# Changes to a nanobody directed at a Streptomyces DUF222 domain-containing protein

Target sequence: MNTTTRALNQAEILVLIDAVLGWDLNGPGLPEPEIALGMVEDLTAYGRIAAGTLCTLCLSIPAHSAAGHGAQATLSEASRRLYLPPPHVTRRAVAHRAQNLARLCRALFRATAQVEEQARIARHTSQHVAQEGTPG

Starting nanobody (VHH) sequence: QVQLQESGGGLVQPGGSLRLSCAASGSISSNNLVGWYRQTPGNQRELVATIGSEGSTLYADSLKGRFTISRENAENTVYLQMNSLKPEDTAIYYCKYALRRWPISYDSYWGQGTQVTVSS

Folding the sequences together gives this model.
Amino acid sequence: MNTTTRALNQAEILVLIDAVLGWDLNGPGLPEPEIALGMVEDLTAYGRIAAGTLCTLCLSIPAHSAAGHGAQATLSEASRRLYLPPPHVTRRAVAHRAQNLARLCRALFRATAQVEEQARIARHTSQHVAQEGTPG
Amino acid sequence: QVQLQESGGGLVQPGGSLRLSCAASGSISSNNLVGWYRQTPGNQRELVATIGSEGSTLYADSLKGRFTISRENAENTVYLQMNSLKPEDTAIYYCKYALRRWPISYDSYWGQGTQVTVSS
């Protein structure tokens, strides 16, 4: 009845991303499939939240800015990769999925940072224009 | 400390069904991952099915479609529904809980096992 699964915060997700991307898919050190499945769940859940946040942040910048175009490309990829069917139950297949999701989460972080910077620039430009009047 | 109790095993005819249960007690973290494994004499334990804390499931390819893993989080219990059982499914079935300590660290606990025998 009470489902109390705790989502990872950003600091925890970054630790997870680094660890997952450090795996050698051809090496002997891959985690057991159920452990890697948990990481796939974490990255998927975080990625979905991050994609929603990015979508909302894009409302605060010009749609045709470089950051806006980059965010839309990343969101398009996220909409596909966050809803793939389950991988095969092998260590390699689940680890590979986790690595692909980790790369997506990193792309979402990068796109978010670019949108936030563009939003800061847009606010600064608007404040500058208001102080000096309408530029010609 | 975590204790696991498997139940639901027994003797069944080919084509029959069994439902295994794995009830966990003690200090159970909310982010736990559960696998069912089986073992025949002289062989390593093999993963049969696993379920994540958010309900994602994986199944061994050879067993897909006959077995279903599910969980009841309010009772800290995981089930394995086994249908269309065959003699080659005869094994000791073990549940394994992996409890999250940190984003990349898990503590694993094994049950004592429950015997499943499929015999004409």
């Amino acid at each position: 009845m009470n489902t109390t699964t705790r989502a990872l915060n950003q600091a925890e997700i970054l630790v997870l991303i680094d660890a997952v991307l450090g795996w050698d898919l051809n090496g002997p050190g891959l985690p057991e499939p159920e452990i890697a499945l948990g990481m796939v769940e974490d990255l998927t859940a975080y990625g979905r939240i991050a994609a929603g946040t990015l979508c909302t942040l894009c409302l605060s910048i010009p749609a045709h800015s470089a950051a806006g175009h980059g965010a839309q490309a990343t969101l398009s990829e996220a909409s596909r990769r966050l809803y793939l069917p389950p991988p095969h139950v092998t260590r390699r297949a689940v680890a590979h999925r986790a690595q692909n999701l980790a790369r997506l989460c990193r792309a979402l972080f990068r796109a978010t940072a670019q949108v936030e910077e563009q939003a800061r620039i847009a606010r600064h430009t608007s404040q500058h224009v208001a102080q000096e009047g309408t530029p010609g | 400390q975590v204790q696991l109790q498997e139940s639901g095993g027994g003797l069944v005819q080919p084509g029959g069904s069994l439902r295994l249960s794995c009830a966990a007690s003690g200090s159970i973290s909310s982010n736990n991952l559960v696998g069912w494994y089986r073992q025949t004499p002289g062989n390593q334990r093999e993963l049969v099915a696993t379920i994540g804390s958010e309900g994602s499931t994986l199944y061994a390819d050879s067993l897909k479609g006959r077995f279903t893993i599910s969980r009841e989080n309010a009772e800290n219990t995981v089930y394995l529904q086994m249908n269309s059982l065959k003699p080659e499914d005869t094994a000791i079935y073990y549940c394994k809980y992996a409890l999250r300590r940190w984003p990349i660290s898990y503590d694993s606990y094994w049950g004592q096992g429950t015997q499943v025998t499929v015999s004409s």

The site centred on a helical stretch of the target, where acidic Glu34, Glu41 and Asp42 lay among Ile35, Leu37 and Gly38. It also included the target's N-terminal segment, its helix bearing Glu12 and Val15, and its Pro86–Val89 loop.

All structures, and every verdict on how a change affected binding, came from computation rather than measurement. Numbering is sequential along each chain, not by an antibody scheme. Changed residues belong to the nanobody, and their contact partners to the target. Each design was built on and compared with the baseline, the best design so far.

## 1. p.Pro103Ala

Pro103, in the third binding loop (CDR3), rested against target Glu12. Alanine left predicted affinity essentially unchanged and was not kept. It touched Glu12 and Val15 and hydrogen-bonded to Glu12 through its backbone, suggesting that the proline ring was dispensable.

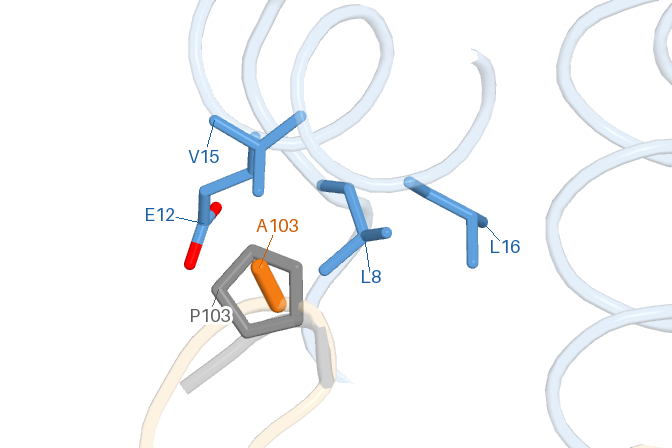
p.Pro103Ala near target Glu12 and Val15, with the old side chain gray, the new one orange and target residues blue. In every panel, a dashed line is a polar contact in that particular model; the discussion ignores those that don't recur across predictions.

## 2. p.Gly52Met and p.Ser53Gly

In CDR2, Gly52 grazed target Leu37 and Glu41, and the Ser53 backbone hydrogen-bonded to Glu41. The pair was predicted to weaken binding. No reliable pose emerged; methionine may have crowded the helix, or the new glycine loosened the loop.

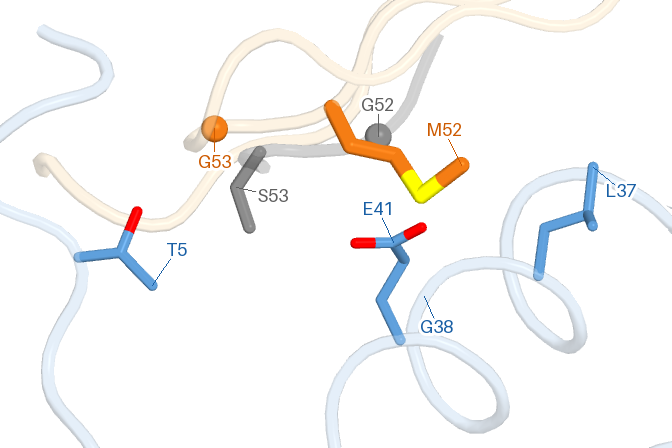
p.Gly52Met and p.Ser53Gly with target Leu37, Gly38 and Glu41.

## 3. p.Lys96Ile

Lys96 of CDR3 lay against target Glu34 and formed a salt bridge with it. Predicted affinity decreased sharply. The complex could not be modelled confidently, but isoleucine cannot pair with a carboxylate, so losing the bridge was a likely cause.

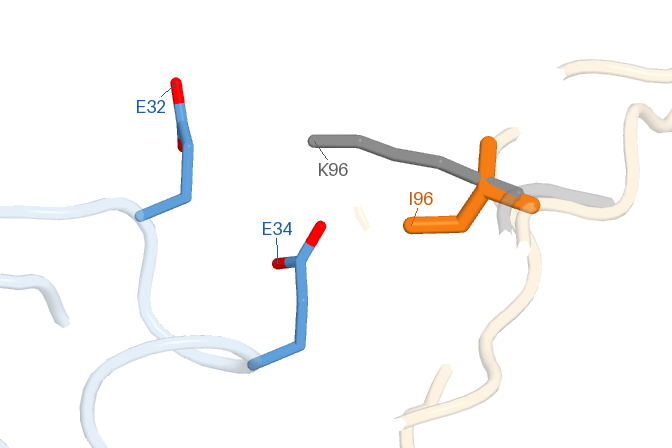
p.Lys96Ile laid onto the earlier design's pose, with target Glu32 and Glu34.

## 4. p.Gly55Asp and p.Arg100Lys

The Gly55 backbone (CDR2) hydrogen-bonded to target Glu41, and Arg100 (CDR3) formed a salt bridge with target Asp42. This design was expected to be a stronger binder and became the baseline. Lys100 preserved the bridge, while Asp55 only brushed Glu41. These contacts did not explain the gain, and neither change was tested alone.

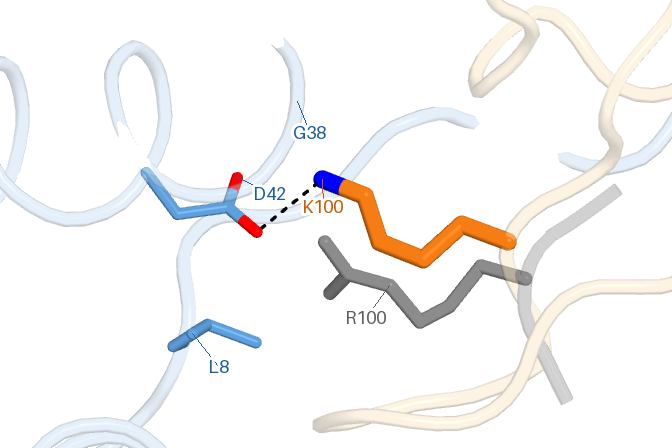
p.Arg100Lys with target Leu8, Gly38 and Asp42.

## 5. p.Ile51Ser and p.Ser56Gly

In CDR2, Ile51 scarcely reached target Leu37, whereas Ser56 touched Leu37 and bonded to Glu41 through both backbone and side chain. The result was a predicted loss. Gly56 made only marginal contact, and Ser51 none that persisted. Removing the Ser56 hydroxyl plausibly mattered, although Ile51 may also have supported the fold.

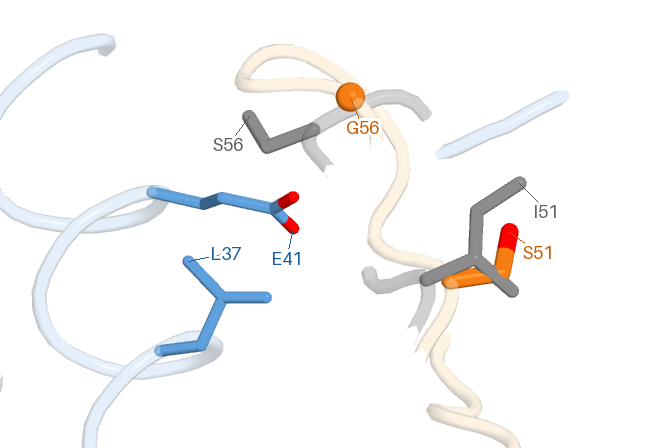
p.Ser56Gly and p.Ile51Ser with target Leu37 and Glu41.

## 6. p.Gly52Arg and p.Tyr59His

Both CDR2 residues made faint contacts, Gly52 with target Leu37 and Glu41, and Tyr59 with target Val89. Predicted affinity decreased. Arg52 formed salt bridges with Glu41 and Asp42, but nanobody Ser53 and Glu54 lost their hydrogen bonds to Glu41, and His59 had no stable partner. A bulky residue at 52 may have displaced the loop despite its complementary charge.

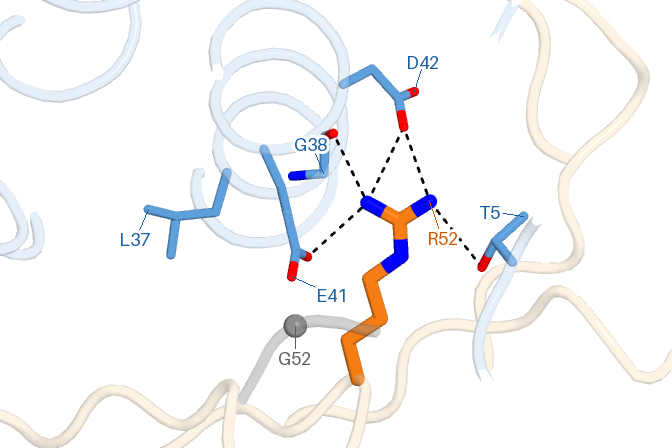
p.Gly52Arg with target Leu37, Glu41 and Asp42.

## 7. p.Ser30Arg and p.Asp55Leu

Ser30 (CDR1) skimmed target Thr3 to Thr5, and Asp55 skimmed target Glu41. Binding was predicted to stay about the same, so the baseline stood. Arg30 leaned on target Arg6 and Leu55 remained peripheral, suggesting that both positions tolerated varied chemistry.

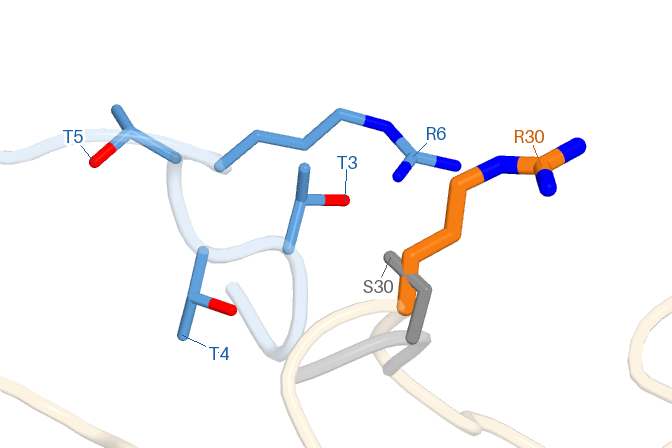
p.Ser30Arg with target Thr3 to Arg6.

## 8. p.Ile28Phe and p.Leu58Phe

Ile28 (CDR1) had no consistent partner, while Leu58 (CDR2) nestled among target Leu37, Pro86, Pro87, Val89 and Val94. A large predicted loss followed. Phe28 hardly reached the target, Phe58 lost Pro87 and Val94, and nanobody Thr50 and Glu54 also lost contacts. The flat ring probably fitted this hydrophobic patch less well than branched leucine, though its effect was not isolated.

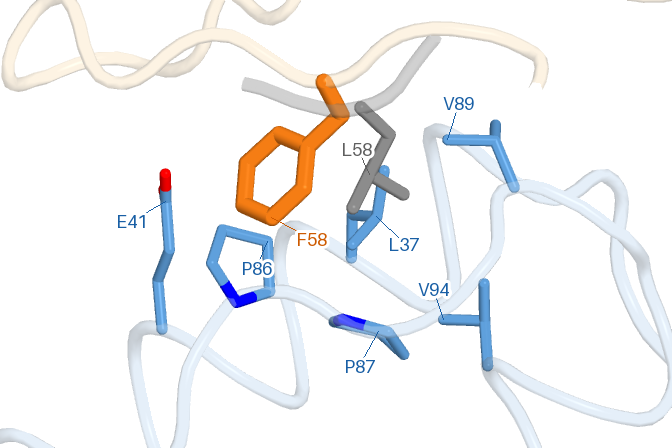
p.Leu58Phe with target Leu37, Pro86, Pro87, Val89 and Val94.

## 9. p.Tyr106Ile and p.Ser108Lys

In CDR3, Tyr106 lay on target Ile35, which Ser108 only grazed. The design was expected to be a much weaker binder. Ile106 still touched Ile35. Nanobody Lys108 and Lys96 both formed salt bridges with target Glu32, and Lys96 no longer packed against Glu34. Either that shift or the missing aromatic ring could have outweighed the added bridges.

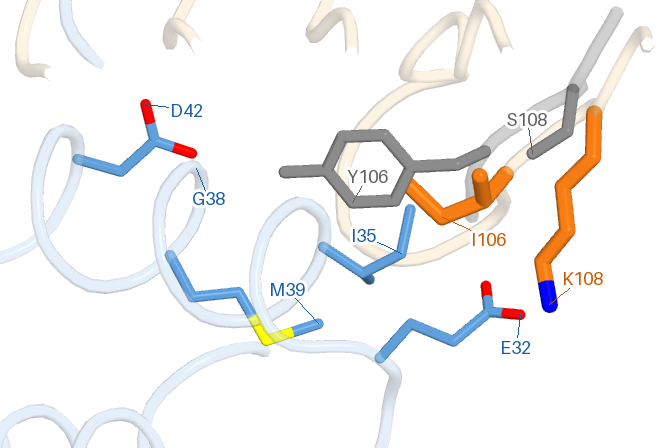
p.Tyr106Ile and p.Ser108Lys with target Glu32 and Ile35.

## 10. p.Leu58Tyr and p.Tyr59Asp

Leu58 occupied the target's hydrophobic patch, with Tyr59 at its edge near Val89. Together the changes were predicted to weaken binding. Asp59 stayed marginal, and Tyr58, like phenylalanine, lost target Pro87 and Val94 while nanobody Glu54 lost Glu41. This again suggested a poor aromatic fit, although the added negative charge may have contributed.

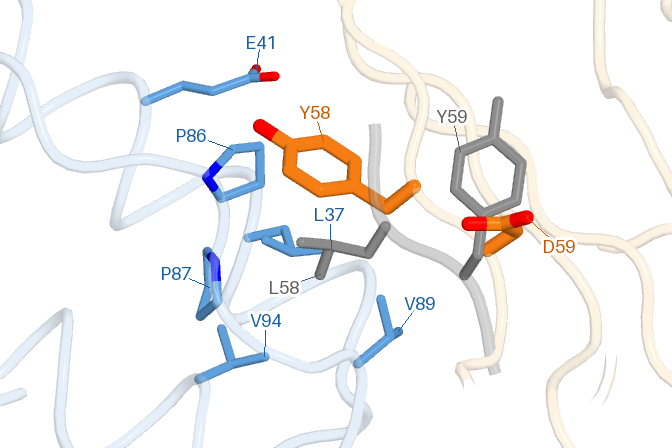
p.Leu58Tyr and p.Tyr59Asp with target Leu37, Pro86, Pro87 and Val89.

## 11. p.Ser29Asp

Ser29 in CDR1 made no lasting contact with the target. Predicted affinity was little altered, and the change was set aside. Aspartate found no partner either, consistent with a position outside the interface.

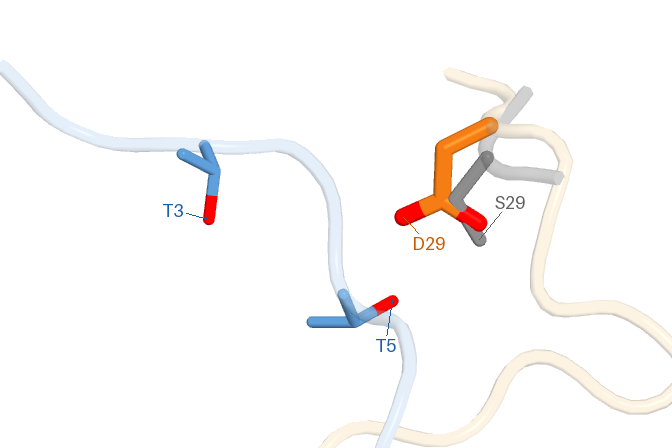
p.Ser29Asp with target Thr3 and Thr5.

## 12. p.Glu54Leu

Glu54 in CDR2 sat against target Glu41 and bonded to it through the backbone. Leucine was predicted to strengthen binding and was carried forward. It kept both interactions and also reached target Thr5. Removing a negative charge beside Glu41 probably relieved repulsion, while the backbone bond needed no particular side chain.

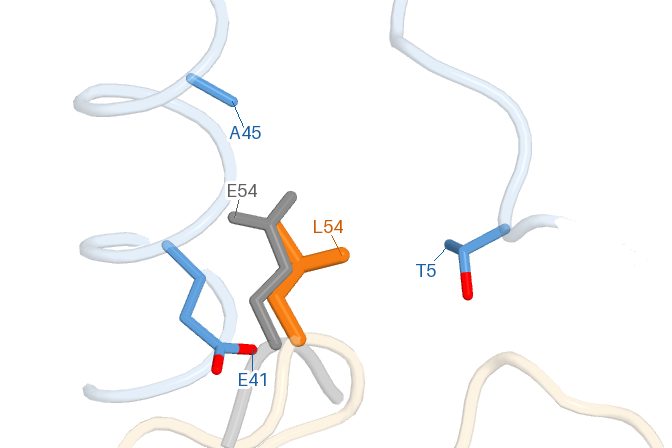
p.Glu54Leu with target Thr5, Glu41 and Ala45.

## 13. p.Thr50Lys

Thr50 in CDR2 abutted target Glu34. Lysine brought a large predicted loss, and no dependable pose was obtained. Despite its opposite charge, it may have lacked room beside Glu34, which nanobody Tyr37 and Lys96 already engaged.

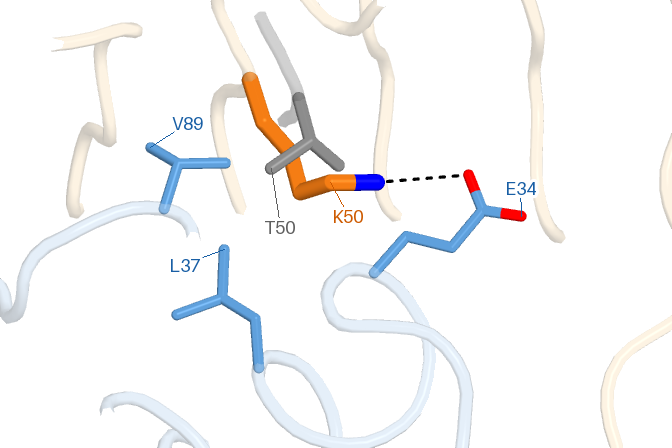
p.Thr50Lys with target Glu34, Leu37 and Val89.

## 14. p.Leu33Val and p.Asp55Asn

Leu33 (CDR1) touched target Ile35 and Gly38, and in this baseline the Asp55 backbone bonded to target Glu41. Predicted affinity increased, and both changes were kept. Val33 contacted Glu34 instead, Asn55 retained the bond, and nanobody Asn31 gained contacts with target Thr5 and Arg6. A smaller residue may have let CDR1 settle, or neutralising position 55 may have eased repulsion; the contributions were not separated.

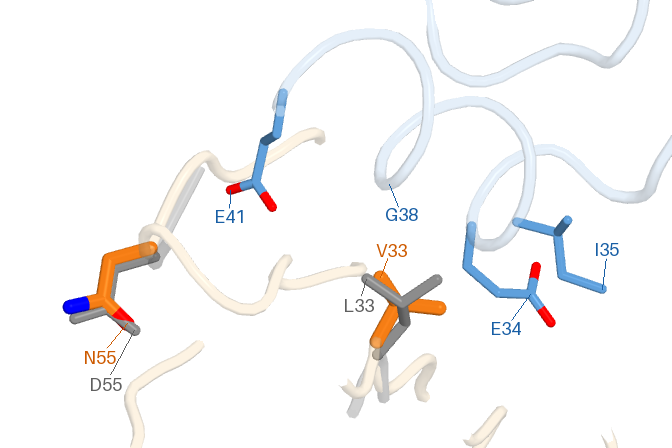
p.Leu33Val and p.Asp55Asn with target Glu34, Ile35, Gly38 and Glu41.

## 15. p.Tyr106Arg

Tyr106 rested on target Ile35. Arginine was predicted to weaken binding greatly. It still touched Ile35, but elsewhere the nanobody lost contacts with target Arg6, Pro86 and His88 while gaining others. Together with design 9, this suggested that the tyrosine ring helped seat the nanobody in a way that contact alone did not.

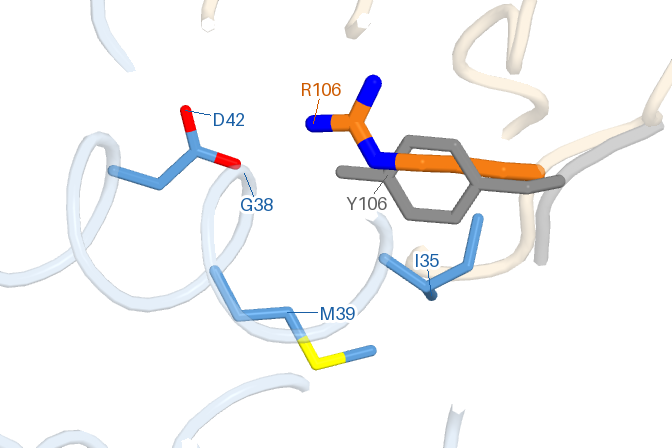
p.Tyr106Arg with target Ile35, Met39 and Asp42.

## 16. p.Leu58Arg and p.Ala98Leu

Leu58 lay between target Leu37 and the Pro86–Val89 loop, and Ala98 (CDR3) met target Ile35. A far weaker binder was expected, and its pose was uncertain. Charge in the hydrophobic patch and excess bulk at 98 were both plausible causes.

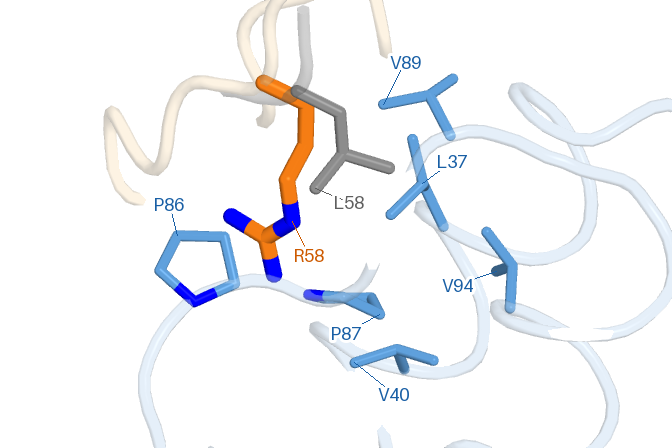
p.Leu58Arg with target Leu37, Pro86, Pro87, Val89 and Val94.

## 17. p.Thr50Tyr and p.Pro103Tyr

Thr50 contacted target Glu34, and Pro103 contacted target Leu8 and Glu12. Predicted affinity decreased steeply. Tyr50 hydrogen-bonded to the target backbone at Leu37 and Gly38, and Tyr103 touched Glu12 and Val15, but nanobody Asn31 and Ser56 lost contacts. Bulk at 50 may have pushed the surfaces apart, in keeping with design 13, though Tyr103 could have shared responsibility.

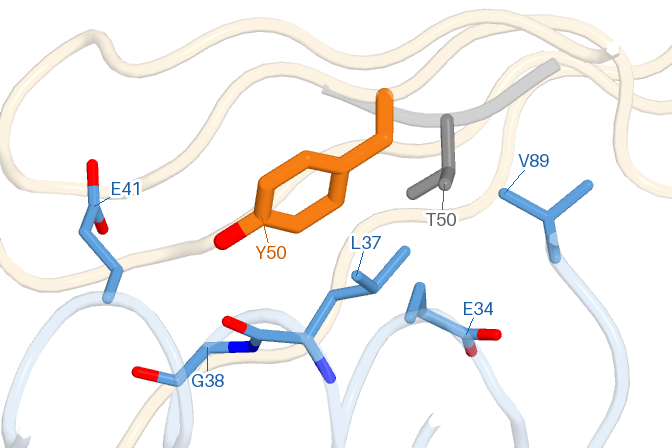
p.Thr50Tyr with target Glu34, Leu37 and Gly38.

## The best design and what the target favored

Design 14 was the best overall, with a large predicted gain over the start. Its net changes were p.Leu33Val, p.Glu54Leu, p.Gly55Asn and p.Arg100Lys.

Final sequence: QVQLQESGGGLVQPGGSLRLSCAASGSISSNNVVGWYRQTPGNQRELVATIGSLNSTLYADSLKGRFTISRENAENTVYLQMNSLKPEDTAIYYCKYALKRWPISYDSYWGQGTQVTVSS

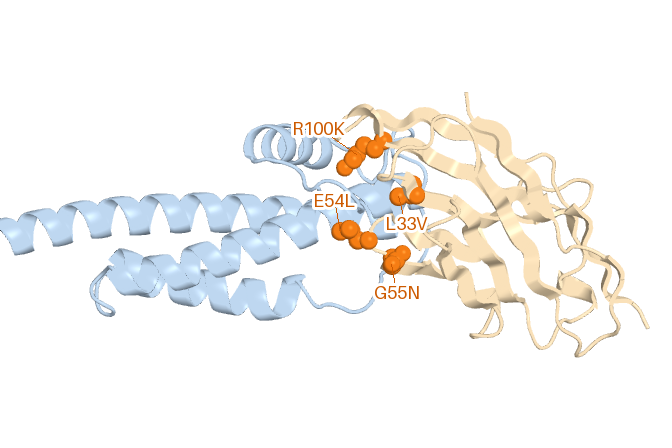
The final complex, with the target pale blue, the nanobody pale orange and side chains differing from the start as orange spheres.

The predictions favored specific partners for the target's acids: nanobody Lys96 and Tyr37 for Glu34, a basic residue at 100 for Asp42, and the backbone of residues 53–56 plus the Ser56 hydroxyl for Glu41. Beside Glu41, they preferred leucine to glutamate at nanobody position 54, and possibly a neutral residue at 55. For the nonpolar surfaces, they favored leucine at 58 and tyrosine at 106, while nanobody Trp102 to Ile104 covered the helix bearing target Val15. Valine at 33 was favored only as part of a pair, and positions 29 and 30 appeared tolerant.

The predictions argued against enlarging nanobody Thr50 or replacing Lys96 or Tyr106 and, from paired changes only, against bulk at 52 and aromatic or charged residues at 58. Extra salt bridges brought no predicted gain when existing contacts were lost alongside them.